The target was a translation initiation factor from Bacteroidota, possibly a single domain of the protein, and the binder was an 85-residue minibinder.

Target sequence: MKKRPPSGMGGLVYSTNRATTTASNPATLPPQQQDLRIHLDRLKGNKEVTRIVGFVGKEADLEDLGRTLKSKCGVGGNTKDGVILLQGDHRDKVLAFIEKAKRRRQTRAPTA

Starting binder sequence: SRKTITATMLRNMLDILEEAEASGKKVDSPAVRALVRFFRRNRARIRAVLDADDGGEAELEVSEEEYVDVGSGNWKLWIALNADD

This is the structural model for those sequences.
């Protein structure tokens, strides 16, 4: 058995390089590979906020989703730091929106 | 520098793209145009990768800019598809 290959294990070096390149320019994952989670928060004055977390990608792309959800729910809200906040309890509408992308759920299962 | 798109990502993006085409959705943005152009230009390469895929090993090499633009374009199409209700 030889310890090699800081240089001799050439193939494995390529894997490391690809990972480094990926980390420097993150792309927005397809929605089927996102793990979006929907929470309800209660605030002062009986106010409720729907919070969507788990997004991986460019902030501008999350802002697009936030804007669309505000329109579909007819409410105010904002998008910051990888999180969408919507005024009120809109978990059902947000879930329905997200689940449209999952209507192909059976076709995605075999990627492993 | 170079990036790769896995067969899984390609399949997920194609599902969105094909659904958008079937639904007649149009999104006027540079990222969506880049996505559409990417899939048209690389149709044969993408089919070859998907046909050869035996558990996610197959990959398509792309430029870093394409990798980022295609991801954003796909996301914009997905939003448009789900916003029509």
């Amino acid at each position: 058995m030889k310890k090699r290959p800081p240089s001799g294990m050439g193939g494995l070096v390529y894997s490391t390089n690809r990972a480094t390149t990926t980390a420097s320019n993150p792309a927005t994952l397809p929605p089927q590979q996102q793990d979006l989670r929907i929470h309800l928060d209660r605030l002062k004055g009986n106010k409720e906020v729907t919070r969507i977390v788990g997004f991986v990608g460019k902030e501008a792309d999350l802002e697009d989703l936030g804007r669309t959800l505000k329109s579909k729910c007819g409410v105010g809200g904002n998008t910051k730091d990888g999180v969408i906040l919507l005024q009120g309890d809109h978990r059902d509408k947000v879930l329905a929106f997200i689940e449209k992308a999952k209507r192909r759920r059976q076709t995605r299962a075999p990627t492993a | 520098s170079r990036k790769t798109i896995t067969a899984t990502m390609l399949r997920n993006m194609l599902d969105i793209l094909e659904e958008a085409e079937a639904s007649g959705k149009k999104v006027d943005s540079p990222a969506v145009r880049a996505l559409v152009r990417f899939f048209r230009r690389n149709r044969a390469r993408i089919r070859a990768v998907l046909d050869a895929d035996d558990g996610g090993e197959a990959e398509l090499e792309v430029s870093e800019e394409e990798y980022v633009d295609v991801g954003s374009g796909n996301w914009k199409l997905w939003i448009a598809l789900n916003a029509d209700d």

The site combined a target loop (A27 to P30) with a helical surface carrying hydrophobic residues (P31, L65, F97, A101) and charged ones (D61, D64, K72, K100). The binder met it mainly through helix 3, using W75, W78 and I79 for packing and S72 and K76 for polar contacts, while helix 1 rested against target P30 to Q32. All structures and outcomes here were computed, and none was tested by experiment.

## Variant 1: D15W/I79K

D15W/I79K came out far behind the starting design in the prediction. Binder D15, in helix 1, had only grazed target Q32 and R108, whereas I79, in helix 3, had packed against target D64, L65 and T68. The variant could not be placed reliably on the target. Putting a charge beside L65 was a plausible cause, though the bulky tryptophan could also have contributed.

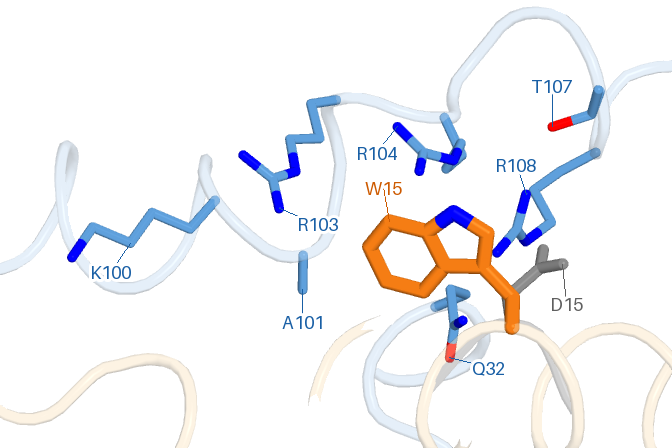
D15W, laid onto the earlier design's pose near target Q32, R104 and R108, with the old side chain gray, the new one orange and target residues blue. Throughout, dashed lines are the polar contacts of just the one model drawn; some don't hold up in repeat predictions, and the text doesn't count them.

## Variant 2: E64L/D84H

With E64L/D84H, the prediction fell far behind the starting design. Neither binder E64, in helix 3, nor D84, in the terminal loop, had made a lasting target contact, yet no dependable binding pose emerged once both acids were gone. The contacts did not explain this.

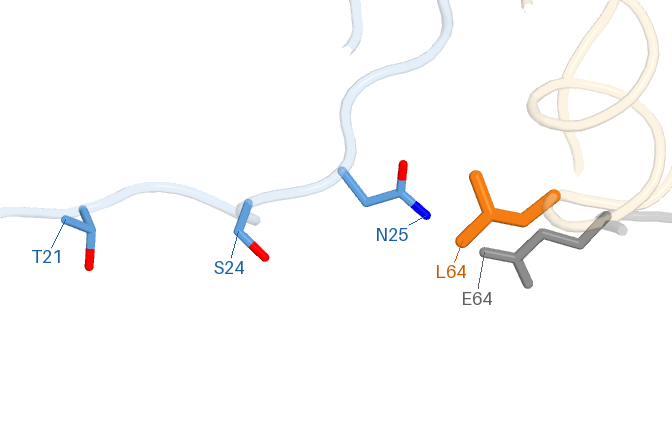
E64L near target T21, S24 and N25.

## Variant 3: D15Y/A83L

D15Y/A83L also finished far behind the start, with its placement on the target uncertain. Binder A83, at the end of helix 3, had hydrogen-bonded through its backbone to target K72. Leucine retains that backbone but may have crowded the spot. Alternatively, an aromatic ring at binder position 15, shared with variant 1, may have been a poor fit beside polar target Q32 and R108.

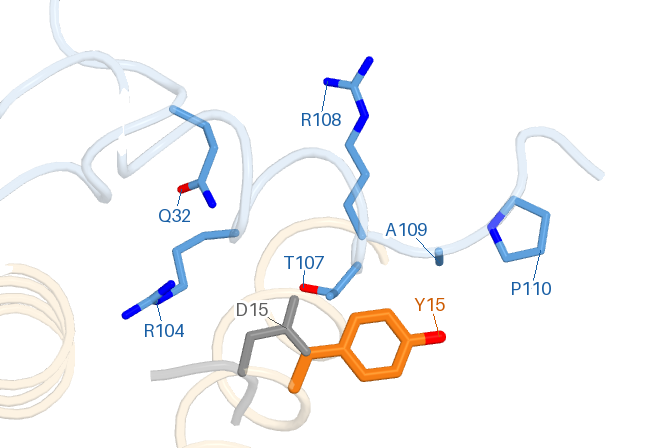
D15Y near target Q32, R104, T107 and R108.

## Variant 4: N12K/E64P

The prediction put N12K/E64P far behind the starting design. Binder N12, in helix 1, had packed against target P30 and Q32 and made a backbone hydrogen bond with Q32, and lysine kept none of this. Binder position 64 still had no regular target contact, but proline lacks the backbone NH that a helix uses and may have distorted helix 3.

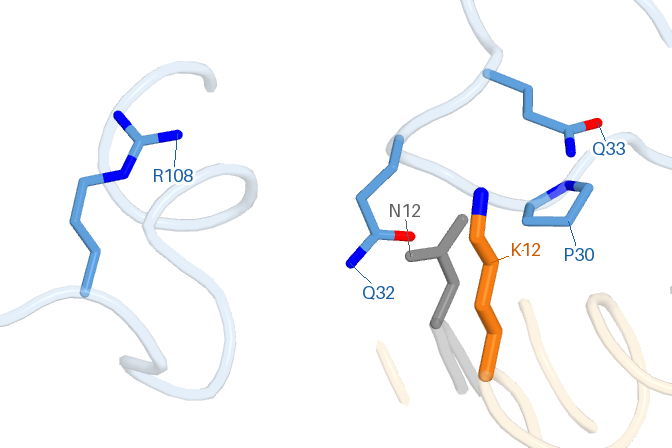
N12K near target P30, Q32, Q33 and R108.

## Variant 5: E59V/G71M

E59V/G71M came out ahead of the starting design in the prediction. Binder G71, in helix 3, had scarcely reached target T28, while methionine packed against A27, T28 and P30. Its flexible, nonpolar side chain suited the loop's small residues and proline ring, and methionine also favors a helix more than glycine does. Binder position 59, in strand 2, made no consistent target contact either way, so G71M was the likelier source of the gain. Both mutations were carried forward in the new best design so far.

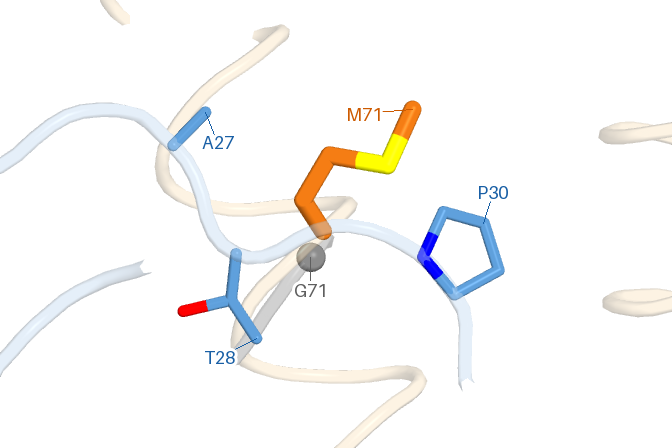
G71M beside target A27, T28 and P30.

## Variant 6: N12L/I79T

N12L/I79T landed behind the best design so far. At binder position 12, leucine packed against target R105 where asparagine had met Q32. At binder position 79, threonine kept target L65 but lost D64, and binder M71 also lost its packing on target P30. A smaller, more polar side chain at 79 probably covered the target helix less well, although N12L could have shared the cost.

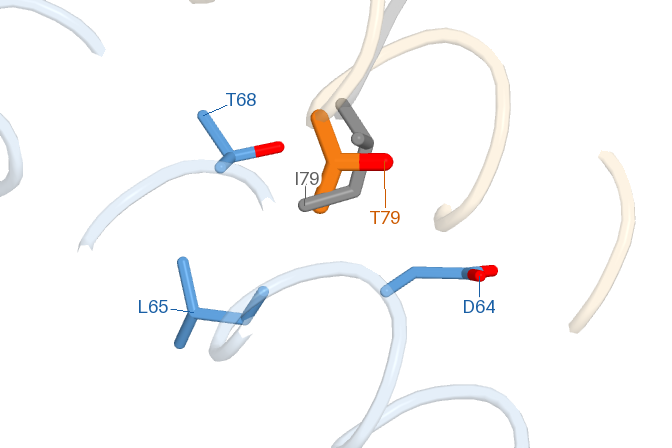
I79T beside target D64, L65 and T68.

## Variant 7: M71A/N82D

The M71A/N82D pair came out behind in the prediction. Alanine at binder position 71 retained target T28 but gave up A27 and P30. In helix 3, binder N82 had packed against target F97 and made a backbone hydrogen bond with K72. Aspartate lost that bond, kept F97, and added packing on A101 and a salt bridge to R104. The lost loop coverage may have outweighed the new charge pair, or an acid beside F97 may itself have been unfavorable.

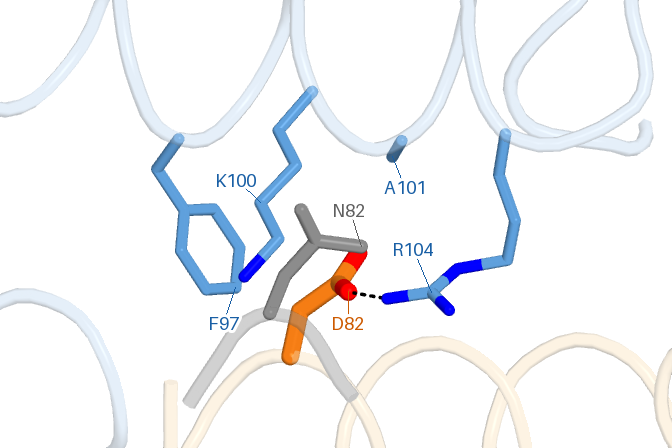
N82D near target F97, K100, A101 and R104.

## Variant 8: V36R/W78Y

V36R/W78Y came out about level with the best design so far and was not kept. Binder position 36, in helix 2, had no persistent target contact as either residue. In helix 3, binder W78 had packed against target P31, L65, F97 and A101. Tyrosine kept P31 but otherwise lay against Q32 and R104, hydrogen-bonding to Q32. Binder I79 picked up target F97, while binder D85 lost a backbone hydrogen bond to target K72. The new contacts appeared to make up for the lost ones.

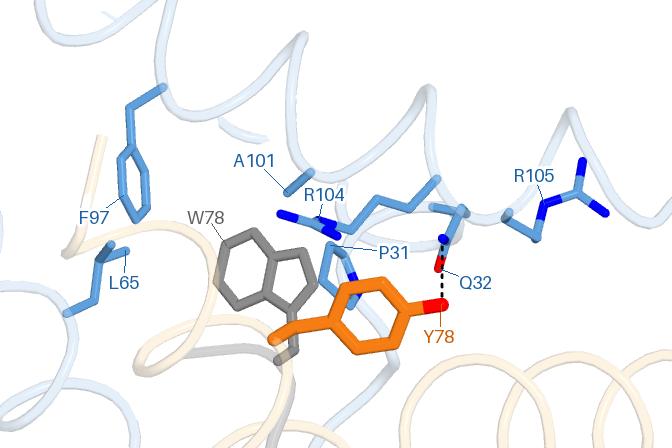
W78Y among target P31, Q32, L65, F97, A101 and R104.

## Variant 9: N12D/W75H

In the prediction, N12D/W75H fell behind the best design so far. Binder W75 had packed against target T28, P31, Q34, F55, D61 and L65 and hydrogen-bonded to the D61 backbone. Histidine preserved that bond but no longer reached P31, Q34 or L65, suggesting that the pocket needed tryptophan's larger ring system. Binder D12 stayed on target Q32 and added a hydrogen bond to Q33 and a salt bridge to R105, and binder I16 gained packing on target P31, but these did not rescue the variant.

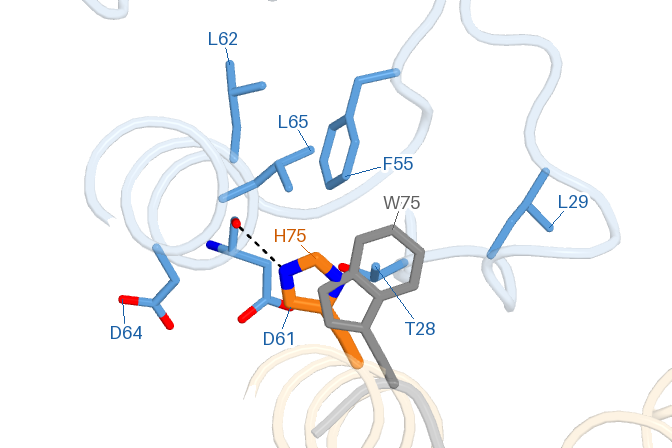
W75H among target T28, F55, D61 and L65.

## Variant 10: V68T/I79A

V68T/I79A trailed the best design so far by a wide margin. Binder position 68, in helix 3, packed against target K58 as either valine or threonine. The clearer change was at binder position 79, where alanine only brushed target D64, T68 and F97 and lost L65. Binder M71 also lost target A27. Trimming isoleucine to a methyl group probably left a gap in the interface.

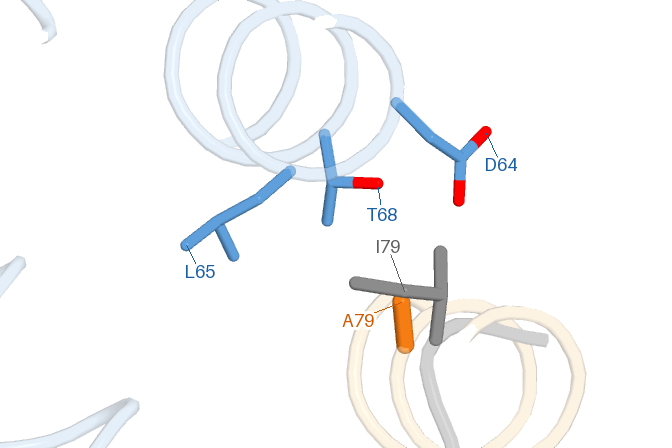
I79A near target D64, L65 and T68.

## Variant 11: E18W/I79S

E18W/I79S came out far behind, and the prediction did not settle on a credible pose. Binder E18, in helix 1, had made no stable target contact, while I79 had packed against target D64 and L65. Small, polar serine was unlikely to replace that packing, consistent with the threonine and alanine variants, though an effect of the added tryptophan could not be excluded.

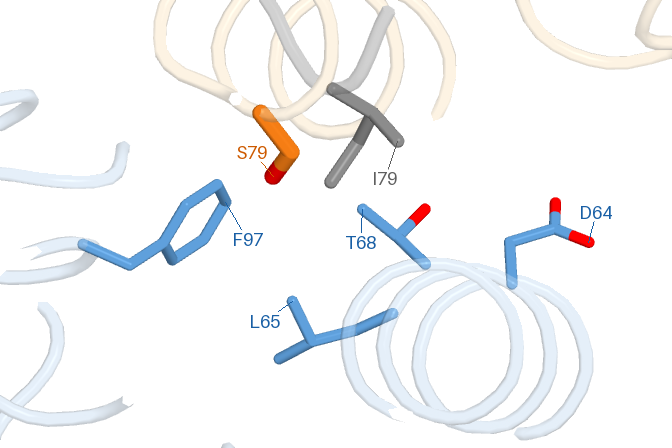
I79S near target D64, L65, T68 and F97.

## Variant 12: M71S/I79M

For M71S/I79M, the predicted result was far behind the best design so far. Serine at binder position 71 made only glancing contact with target A27 and T28 and lost P30. Methionine at binder position 79 kept target D64 and L65 and added T68 and F97, and binder D85 gained packing on target K100. The uncovered loop was a likely cause, but isoleucine's branched, less flexible shape may also have mattered more than methionine's reach.

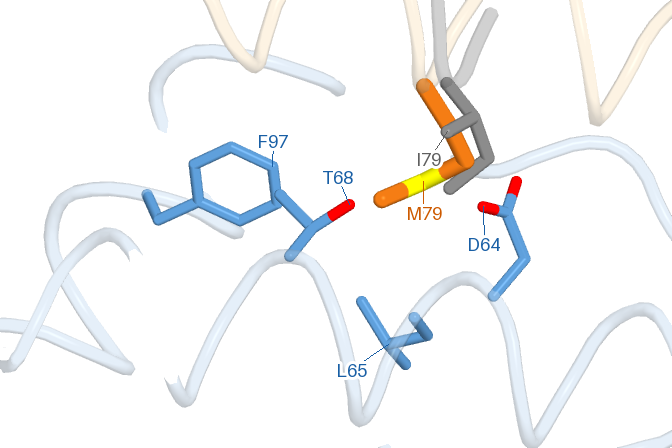
I79M against target D64, L65, T68 and F97.

## Variant 13: S29D/V59E

S29D/V59E made essentially no difference to the prediction, and the best design so far stayed. Neither binder position 29, in a loop, nor 59 held a target contact before or after. Because restoring E59 carried no evident cost in this pair, the result supported G71M as the useful mutation in variant 5. Binder D85 lost its backbone hydrogen bond to target K72, so that bond seemed dispensable.

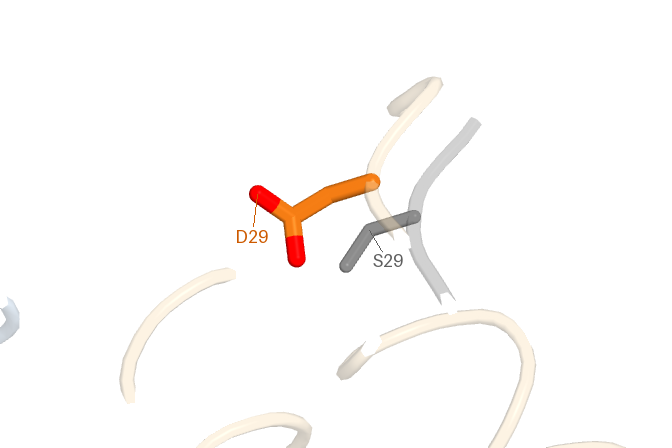
S29D, with no target residue close enough to be drawn.

## Variant 14: E18R/N82W

E18R/N82W ended far behind in the prediction, without a trustworthy pose. Binder N82 had packed against target F97 and made a backbone hydrogen bond with K72, and tryptophan may have been too large for that space. Binder E18 had lacked a regular contact, but reversing its charge could have been unfavorable toward a target rich in lysine and arginine. The two effects could not be separated.

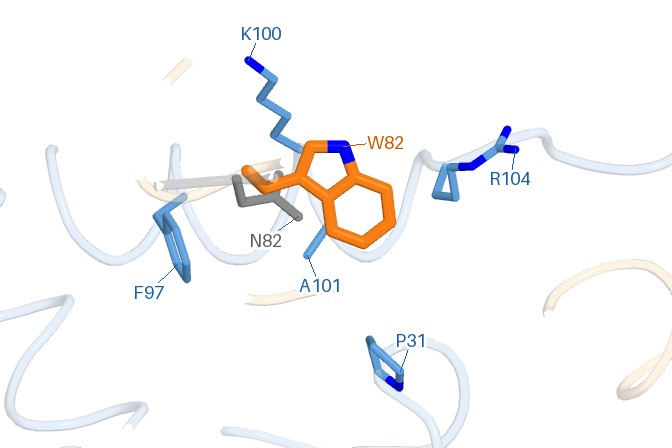
N82W near target P31, F97, K100, A101 and R104.

## Variant 15: M9L/K76R

M9L/K76R moved ahead of the best design so far in the prediction. In helix 1, leucine at binder position 9 kept methionine's packing on target P30 and dropped Q33. Binder K76 had formed salt bridges with target D61 and D64. Arginine kept the D61 bridge, packed against D64 and hydrogen-bonded to the A60 backbone, despite lying near the like charge of target R67. Its broad guanidinium group can engage an acid and a backbone carbonyl together, which may have helped, but neither mutation was tried alone. Both were carried forward.

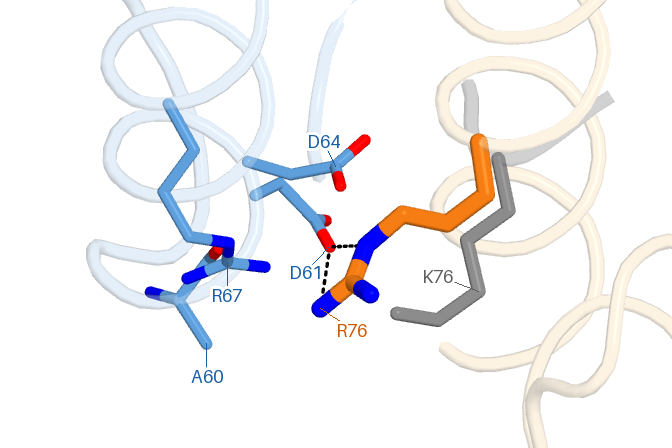
K76R among target A60, D61, D64 and R67.

## Variant 16: W78F/N82E

The prediction placed W78F/N82E far behind the best design so far. Phenylalanine at binder position 78 kept target P31 and A101 but lost F97, without the hydrogen bond that tyrosine had offered. Binder N82 had by then been packing against target F97 and A101 and hydrogen-bonding to R104. Glutamate packed against F97, K100 and R104 and formed a salt bridge with R104. Thinner aromatic packing, a charge beside F97, or both could have caused the drop.

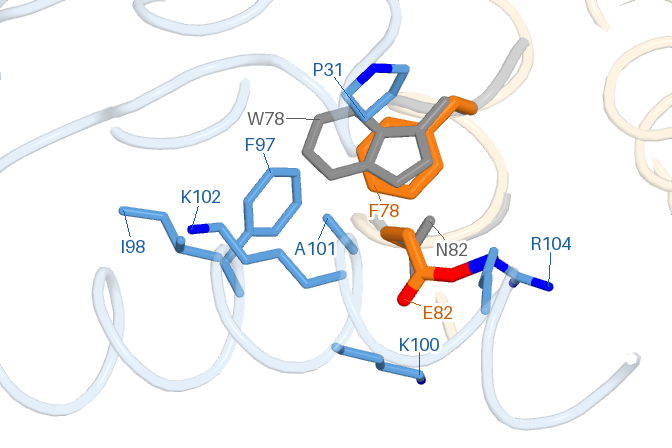
W78F and N82E near target P31, F97, K100, A101 and R104.

## The final design

Variant 15 was the best overall, carrying M9L/E59V/G71M/K76R. It came out far ahead of the starting design in the prediction, and its interface was modelled with confidence.

Final binder sequence: SRKTITATLLRNMLDILEEAEASGKKVDSPAVRALVRFFRRNRARIRAVLDADDGGEAVLEVSEEEYVDVMSGNWRLWIALNADD

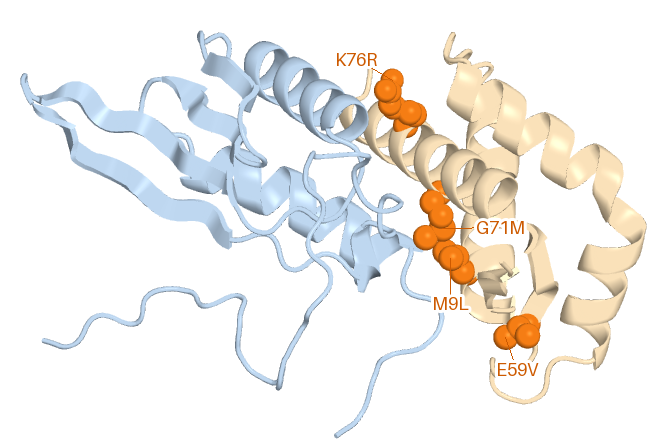
The whole final complex, with the target pale blue, the binder pale orange and side chains that differ from the start shown as orange spheres.

## What this target wants from a binder

The predictions favored a helix presenting large nonpolar side chains to the site. Binder M71 covered the target loop from A27 to P30, and W75 filled the pocket around target P31, F55 and L65. Binder W78 lay against target P31, F97 and A101, with tyrosine a possible substitute. Binder I79 covered target D64, L65 and T68, and every variant that replaced it fell behind.

Around this core, the favored design used binder S72 and R76 to engage target D61, and a compact, neutral N82 to hydrogen-bond to target R104. Binder L9 packed on target P30, and E19 formed a salt bridge with target R104.

The predictions argued against shrinking binder positions 71, 75 or 79, placing a charge at 79, putting an acid or a bulky ring at 82, adding aromatics at 15, or introducing proline into helix 3. Since mutations came in pairs, these cautions remained inferences. New salt bridges to target R104 or R105 never rescued a variant that had lost nonpolar packing.